The binder covers an extended stretch near the C-terminus of its target, an octanoyltransferase from Planctomycetaceae. This surface offers an exposed strand edge, positively charged arginines, and hydrophobic side chains that continue into the tail of the chain.

Target sequence: MMSSRRAPSLEFANRSLEVHLLGLVDFTSALALQERLAFDLGDETSPAGVLLIAEHPPGITLGRDASSQHVLADAETLARREIPVNWVGRGGPAICHAPGQLAIYPILPLDRLGLGLEEFRRRLESAVVDVCHELRVAAKRRESEPGVWTRYGQVAQFGAAVRSWVTTHGMFLNVTTDPGFLKLVASTPGERATTLQSLRLAPVSMNQVRESVVRHVAAHFGFSNVHTSAGHPLLRRTLRRIPLNA

Starting design, a minibinder of 72 residues: MSDSDDLAEGEFIAEPDLLSLTLYDPDENTEYEVVVENPTPNQVRQAMRILREFGRKYPRAYRRIMRAYLRR

Co-folded model of the target and the binder:
Amino acid sequence: MMSSRRAPSLEFANRSLEVHLLGLVDFTSALALQERLAFDLGDETSPAGVLLIAEHPPGITLGRDASSQHVLADAETLARREIPVNWVGRGGPAICHAPGQLAIYPILPLDRLGLGLEEFRRRLESAVVDVCHELRVAAKRRESEPGVWTRYGQVAQFGAAVRSWVTTHGMFLNVTTDPGFLKLVASTPGERATTLQSLRLAPVSMNQVRESVVRHVAAHFGFSNVHTSAGHPLLRRTLRRIPLNA
Amino acid sequence: MSDSDDLAEGEFIAEPDLLSLTLYDPDENTEYEVVVENPTPNQVRQAMRILREFGRKYPRAYRRIMRAYLRR
């Protein structure tokens, strides 16, 4: 068909997205929340979709496409820096998490949205490409290599899981991430990784990027009703004990 | 903004045999805990200092905590 599609779909008009800005949370608590929400959404009484946006303390996760050889830092360095390494139940590569990297977790019922995993990836990557373009950073998708790519390296990694038609995990966008963390893993062997901040002279605002992510994810997945809040009542709290001197 | 101060919470107990301070910071999703059996006066002062610091960030939560503490 040579003409462009112009008519809005009824599917677009009926979709709601609940967005939760979690701040800096440990990976395990965020994963538990994702699993709880994905389970609830599978019962069809849950909202049409949920988007979690977070940052994580330094840590390495190994997805289905990863091997231990993709962890470039040795065990002594990782122990000294207190950087845990964990195998996780998602697709995709080894990923180093750190403050300044946005974890973008769409929790979406693919069956009710009429999407397969490849189309989900395409839309999520395209949303992140649009975030990059809004910041005047040239970026693109690659057909056979997941993620979002710039001329100077991969700026975002893709890794997701699907269970009972609901997605978990998603994308990890390097915004102000310390480049030293990017050297700890080979997410795509033979390729460099970069950050949005490395490609801009002016400071990049995490809040500005977060807002842009919400808009472009909502648009690419056809969510017309977006509600954003801080935190989530089901998120397990980080516990810190403070010792006192006698 | 006002929602964060409404979500912040805590409890302060200072008795001869027990010092207990719990504080929830919703911006960090973190619960801080102090528990000391048979606390010294210096430990009580340290806990109060932590509570006042929390109160500068969350003044309404601080007032709720202090009201409950003083009622005891």
């Amino acid at each position: 068909m040579m003409s462009s599609r112009r008519a809005p779909s009824l599917e677009f008009a009926n979709r709601s997205l609940e967005v939760h800005l979690l701040g800096l949370v440990d990976f395990t608590s965020a994963l538990a929340l994702q699993e709880r929400l994905a389970f609830d959404l599978g019962d069809e009484t849950s909202p049409a979709g949920v988007l979690l946006i977070a940052e994580h303390p330094p840590g390495i996760t190994l997805g289905r496409d990863a091997s231990s050889q993709h962890v470039l830092a040795d065990a002594e360095t990782l122990a000294r820096r207190e950087i845990p390494v964990n195998w996780v139940g998602r697709g995709g590569p080894a990923i180093c998490h750190a403050p300044g990297q946005l974890a973008i977790y769409p929790i979406l019922p693919l069956d009710r949205l009429g999407l397969g995993l490849e189309e989900f990836r395409r839309r999520l990557e395209s949303a992140v490409v649009d975030v990059c373009h809004e910041l005047r950073v040239a970026a693109k998708r690659r057909e056979s290599e997941p993620g979002v790519w710039t001329r100077y390296g991969q700026v975002a990694q893709f890794g997701a899981a699907v269970r009972s038609w609901v997605t978990t995990h998603g994308m990890f966008l390097n915004v102000t991430t310390d480049p030293g963390f990017l050297k700890l893993v080979a997410s795509t062997p033979g390729e460099r990784a970069t950050t949005l901040q490395s490609l801009r002279l002016a400071p990049v605002s995490m809040n500005q990027v977060r807002e842009s992510v919400v808009r472009h994810v909502a648009a690419h997945f056809g969510f017309s009703n977006v509600h954003t809040s801080a935190g989530h009542p089901l998120l397990r709290r980080t516990l810190r004990r403070i010792p006192l001197n006698a | 903004m006002s929602d964060s101060d409404d979500l912040a919470e805590g409890e302060f107990i200072a008795e001869p045999d027990l010092l207990s301070l719990t504080l929830y910071d919703p911006d960090e999703n973190t619960e801080y805990e102090v528990v000391v059996e048979n606390p010294t006066p210096n430990q009580v002062r340290q806990a109060m200092r932590i509570l006042r610091e929390f109160g500068r960030k969350y003044p309404r939560a601080y007032r709720r905590i202090m009201r409950a503490y003083l009622r005891r």

All structures and binding outcomes described here are computed predictions, not measurements.

The binder's third strand pairs with the target's backbone at Thr238, Arg240 and Ile242. Its Glu9 and Glu31 form salt bridges with target Arg237, and its Glu33 with Arg241, while its second helix lies against the tail from Ile242 to Ala246. Each trial alters the baseline, the best design so far, and is compared with it.

The first trial, Q43R, is predicted to destabilize the complex. Gln43, in the binder's second helix, rests against target Leu244, Asn245 and Ala246. With arginine there, the binder can no longer be placed with confidence. A longer, positive side chain may be hard to accommodate beside a segment already rich in arginine.

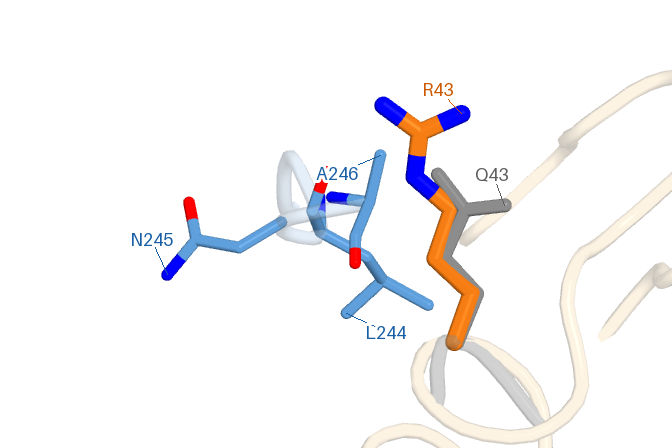
Q43R laid onto the earlier pose beside target Leu244, Asn245 and Ala246, with the old side chain gray, the new one orange and the target's residues blue. Each close-up shows one of several predicted models, with close polar atoms joined by dashes; the discussion ignores those that don't recur across predictions.

The prediction for E31F with N42Y is, in a word, worse. Binder Glu31 contributes both strand pairing and a salt bridge to target Arg237, and binder Asn42 hydrogen-bonds to the backbone of the target's last two residues. The variant has no reliable pose. Both replacements exchange a polar group for a bulky ring, and either could be responsible.

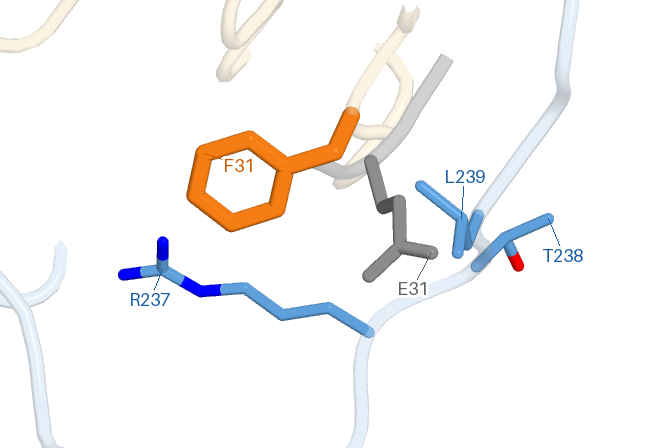
E31F with target Arg237, Thr238 and Leu239.

The N29V, V34W variant is dropped, as it is predicted to bind worse. On the binder's third strand, Asn29 touches target Leu235 and hydrogen-bonds to the backbone of Arg236 and Thr238, while Val34 meets Ile242 and Leu244. No dependable arrangement emerges after the change. Valine lacks asparagine's polar amide and tryptophan may crowd the site, but their effects are not separated.

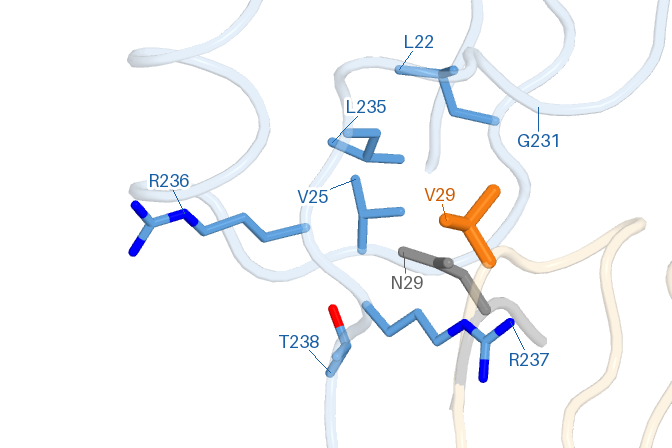
N29V among target residues including Leu235, Arg236, Arg237 and Thr238.

The predicted effect of E33W with T40W is roughly neutral. Binder Trp33 keeps the backbone hydrogen bonds to target Arg240 and Ile242, and leans against Arg241 where glutamate formed a salt bridge. Trp40, in a loop, touches target Ala246 as threonine did, and the binder's Leu21 now reaches target Ile242. Strand pairing uses main-chain atoms, which may explain the tolerance. The baseline is unchanged.

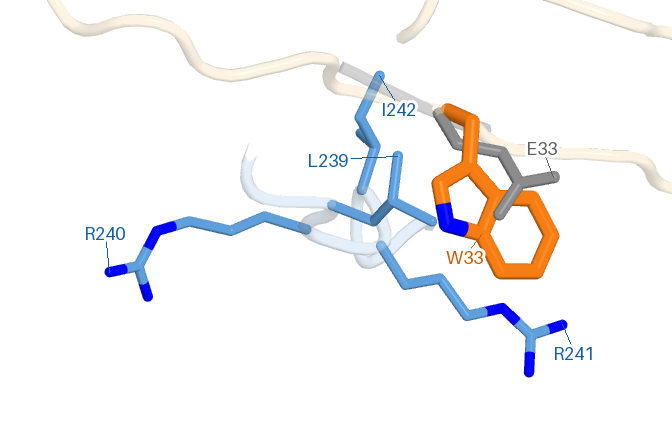
E33W beside the target strand from Leu239 to Ile242.

With D3Y in place, predicted binding rises sharply. Asp3, in the binder's first helix, has no lasting contact with the target. Tyrosine there settles among target Leu21, Arg210, Glu211, Val214 and Thr228, where its ring can cover hydrophobic side chains and the nonpolar stems of charged ones.

Other contacts follow: binder Ser4 hydrogen-bonds to target Asn207, Leu7 meets target Ser229, and Asp27 forms a backbone hydrogen bond with target Leu24. The tyrosine appears to anchor a second patch of interface, and this design becomes the baseline.

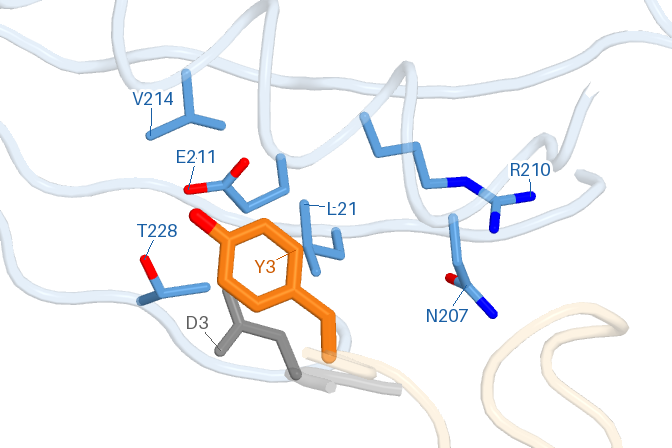
D3Y, with the old binder laid onto the new pose, among target Leu21, Asn207, Arg210, Glu211, Val214 and Thr228.

The next replacement, E15D, is predicted to destabilize the complex greatly. Position 15 lies in the binder's first strand, and neither glutamate nor the shorter aspartate holds a steady contact with the target. The contacts do not explain this result.

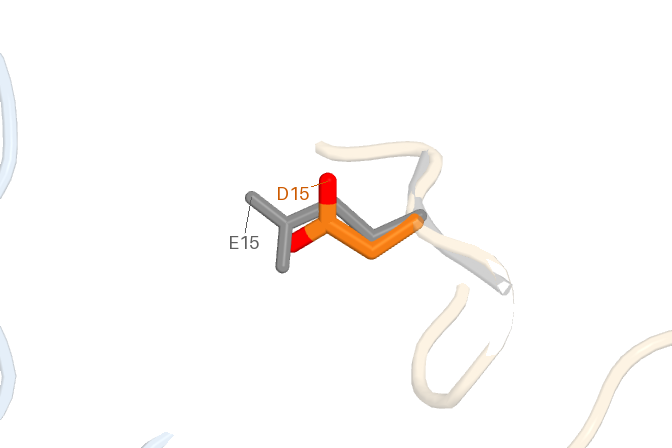
E15D, with the old binder laid onto the new pose and no target residue near enough to draw.

For Y3D with R52E, the computed verdict is much worse. Restoring aspartate at binder position 3 gives up the tyrosine's contacts, along with those from Ser4 to target Asn207 and Leu7 to target Ser229. A salt bridge between binder Asp27 and target Arg210 also disappears, although Asn29 picks up target Leu235. Position 52, in the second helix, engages the target in neither form. Loss of the ring is the likelier cause, since adding it alone helped so much.

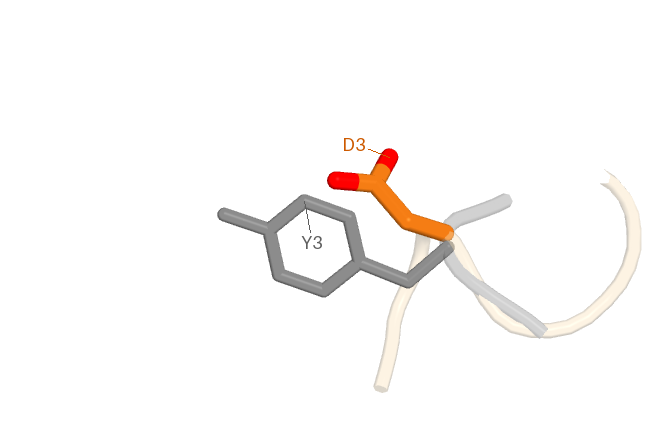
Y3D, with the old binder laid onto the new pose and no target residue within drawing range.

The E9W, Y24L variant is predicted to bind far worse and is set aside. Both positions, on the binder's first and second strands, attend to target Arg237: Glu9 pairs with its charge and Tyr24 lies against it. With both replaced, the binder's placement becomes uncertain, plausibly because the arginine loses an acidic and an aromatic partner together.

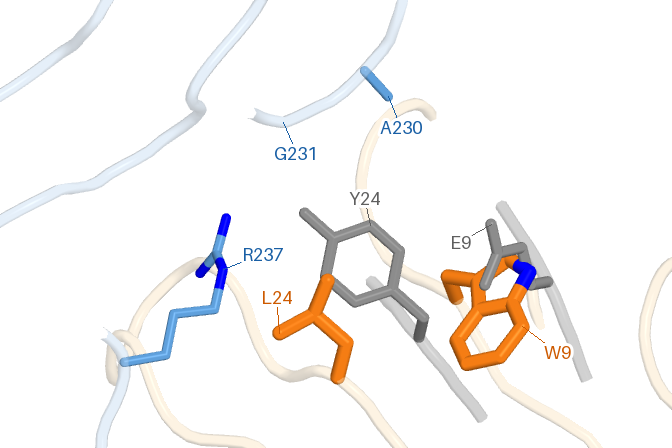
E9W and Y24L with target Ala230, Gly231 and Arg237.

The effect of D27T on predicted binding is strongly negative. From a binder loop, Asp27 makes the salt bridge to target Arg210 and the backbone hydrogen bond to target Leu24. Threonine keeps neither and only grazes target Gly23 and Leu24. The missing charge may matter, as may the branched side chain's effect on the loop's shape.

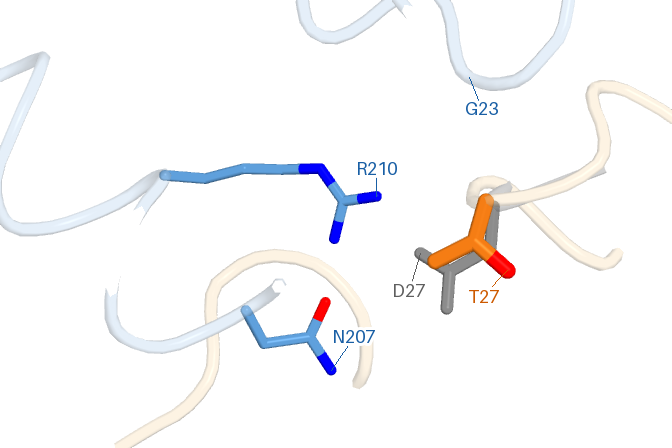
D27T near target Gly23, Asn207 and Arg210.

With E9D in place, predicted binding falls steeply. Binder Asp9 retains the negative charge but loses the salt bridge to target Arg237, and finds no other steady partner. Aspartate is one methylene group shorter than glutamate, so reach appears to matter here as well as charge.

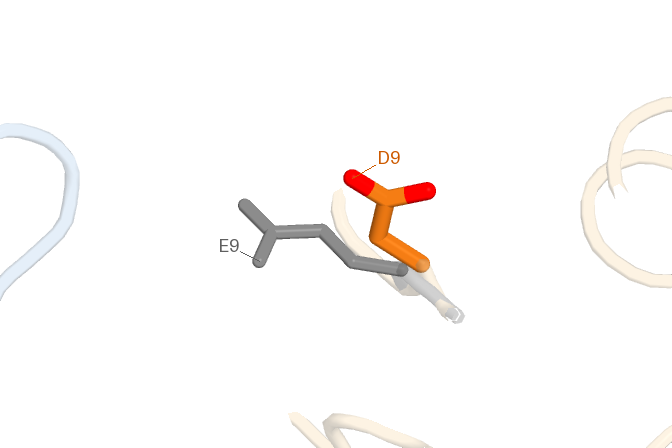
E9D, with the old binder laid onto the new pose and no target residue close enough to show.

In the model, D27N severely destabilizes the complex. Asparagine has nearly the shape of aspartate but no charge, and it merely brushes target Leu24, keeping neither the backbone hydrogen bond nor the salt bridge to Arg210. Binder Tyr3 also loses touch with target Glu211, Val214 and Thr228. Taken with D27T, this suggests that the negative charge helps hold the whole second patch in place.

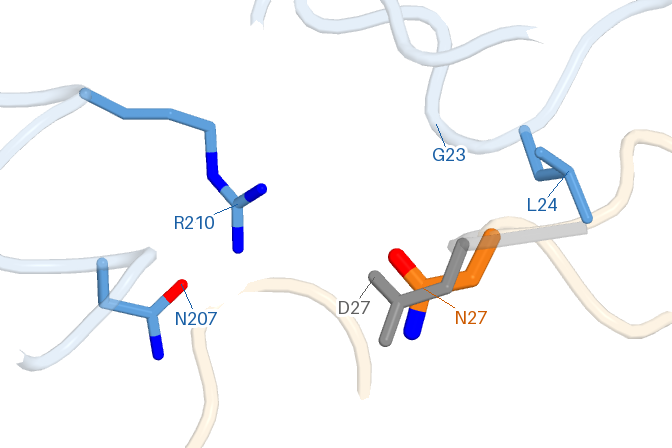
D27N near target Gly23, Leu24, Asn207 and Arg210.

Summed up in a word, the prediction for E28M with E37D is better. Glu28, in the binder's loop, hardly reaches target Leu24, whereas methionine rests against it, a natural pairing of nonpolar side chains. Position 37, on the third strand, has no steady target contact before or after. The methionine offers the visible explanation, though it is not tested alone. Both replacements enter the baseline.

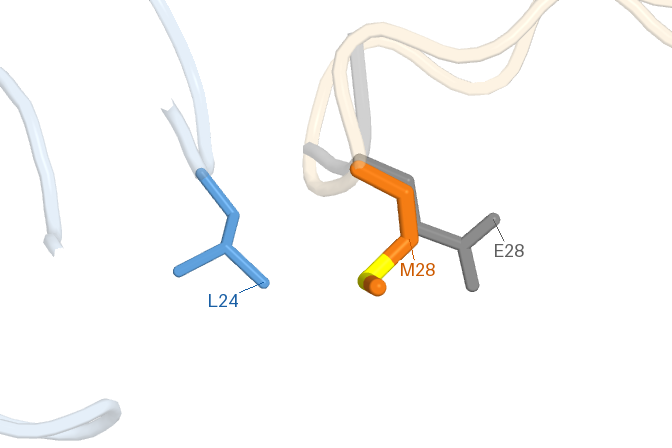
E28M beside target Leu24.

The E31H, T40M variant is discarded, with far weaker predicted binding. The binder moves to a different position, in which His31 makes a backbone hydrogen bond to target Val162 instead of pairing with Thr238 and Arg240. The salt bridges from positions 31 and 9 to target Arg237 are gone, and binder Met40 loses the contact with target Ala246. Since position 40 accepted tryptophan earlier, suspicion falls on the loss of Glu31, without proof.

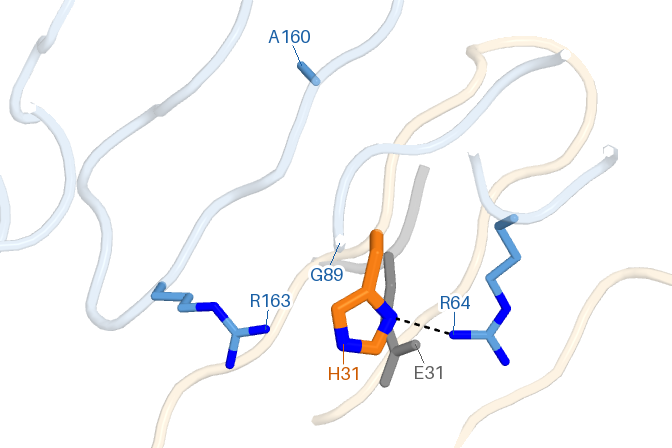
E31H, with the old binder laid onto the new pose, near target Arg64, Gly89, Ala160 and Arg163.

The predicted effect of E15D with A47F is positive. Ala47, in the binder's second helix, scarcely meets target Leu244, but phenylalanine is large enough to press against it. Binder Val36 also gains contact with that leucine, and Gln43 hydrogen-bonds to its backbone. Asp15 still has no steady target contact. Because E15D alone fared badly on an earlier baseline, better burial of Leu244 is the more plausible source of the gain. Both replacements are carried forward.

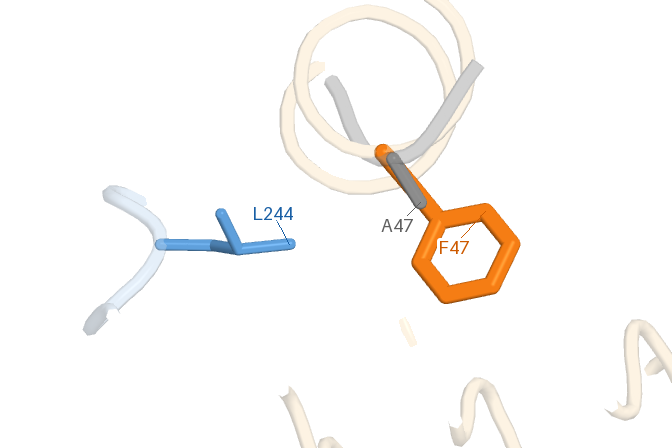
A47F beside target Leu244.

With Y3D and S4D in place, predicted binding drops a long way. In this baseline, binder Tyr3 also hydrogen-bonds to target Thr228, and Ser4 bonds to target Asn207 through both backbone and side chain. Asp3 keeps no steady contact, and Asp4 just skims target Ala230. The binder's Leu7, Asp27 and Phe47 also let go of target Leu21, Leu24 and Leu244, respectively. The result again fits an anchoring role for the tyrosine, though losing the serine may contribute.

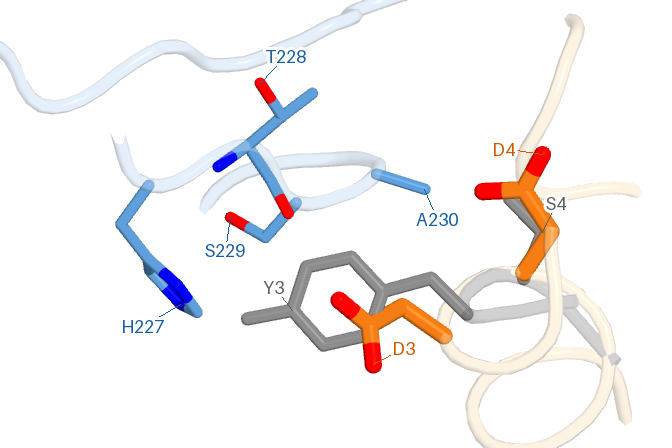
Y3D and S4D, with the old binder laid onto the new pose, near target His227, Thr228, Ser229 and Ala230.

Together, N29M and Q46E are predicted to destabilize the complex markedly. Binder Asn29, which now touches target Val25, hydrogen-bonds to the backbone of Arg236 and Thr238. Binder Gln46 lies along target Leu244 and Asn245 and bonds to the latter's backbone. The variant yields no trustworthy pose. Each replacement removes an amide that can donate a hydrogen bond, so either may account for the loss.

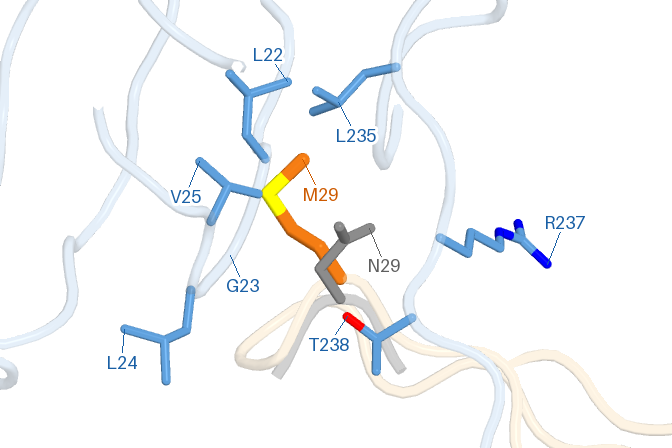
N29M laid onto the earlier pose among target residues including Val25, Leu235, Arg237 and Thr238.

In brief, I50F is predicted to be much worse. Ile50, in the binder's second helix, sits against target Ile242. With phenylalanine, the binder is repositioned and the ring meets target Leu117 instead. Both side chains are hydrophobic, so the difficulty is probably shape: the rigid ring may not fit where isoleucine does.

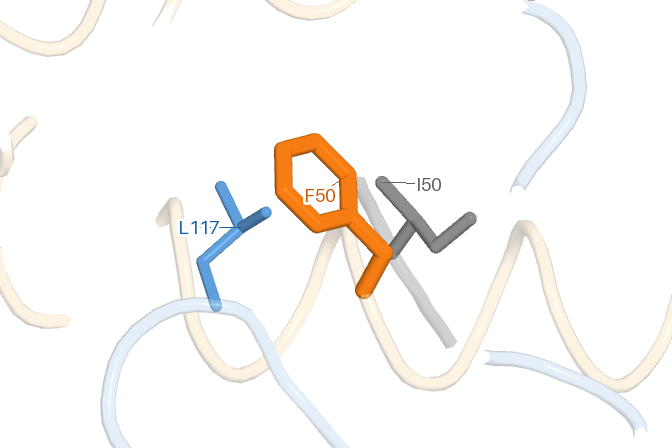
I50F, with the old binder laid onto the new pose, beside target Leu117.

The Q43G, Q46P variant is rejected, since it is expected to bind far worse. The binder's two glutamines cradle the target's tail and hydrogen-bond to the backbone of Leu244 and Asn245. Without them, the model cannot settle on a pose. Glycine and proline remove those amides, and both tend to disrupt helices, so the binder's own structure may suffer too.

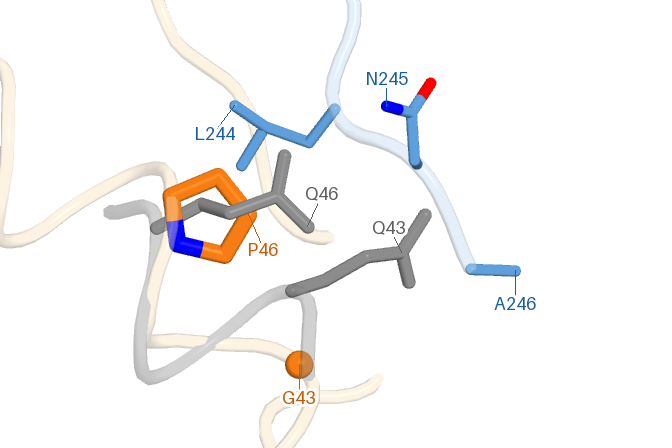
Q43G and Q46P laid onto the earlier pose beside target Leu244, Asn245 and Ala246.

The best design overall carries D3Y, E15D, E28M, E37D and A47F. It is predicted to bind far better than the starting design, with a confidently modelled interface, although Met28 is no longer among its steady contacts.

Final design: MSYSDDLAEGEFIADPDLLSLTLYDPDMNTEYEVVVDNPTPNQVRQFMRILREFGRKYPRAYRRIMRAYLRR

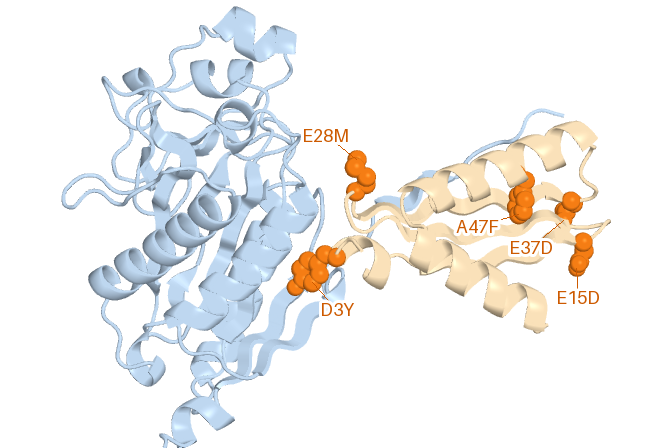
The whole final complex, with the target pale blue, the binder pale orange and the side chains that differ from the start as orange spheres.

For this target, the predictions favor a binder that pairs its third strand with the backbone from Thr238 to Ile242 and holds the surface on either side. On one side, they favor tyrosine at binder position 3, in the site around target Leu21, Val214 and Thr228, supported by Ser4 and Leu7. On the other, they favor hydrophobic cover for target Ile242 and Leu244, with isoleucine at binder position 50 and probably phenylalanine at 47. The acids need to be well placed: glutamate at binder position 9, and probably 31, for target Arg237, and aspartate at 27 for target Arg210. The binder's amides at 29, 42, 43 and 46 hydrogen-bond to the target's backbone and appear worth keeping, though most are tested only in paired replacements.

The predictions argue against losing the ring at binder position 3, shortening the acid at 9, neutralizing the acid at 27, or placing arginine at 43 or phenylalanine at 50. Glycine and proline in the second helix are also best avoided. Positions 33 and 40 tolerate tryptophan together, but the added bulk brings no predicted gain.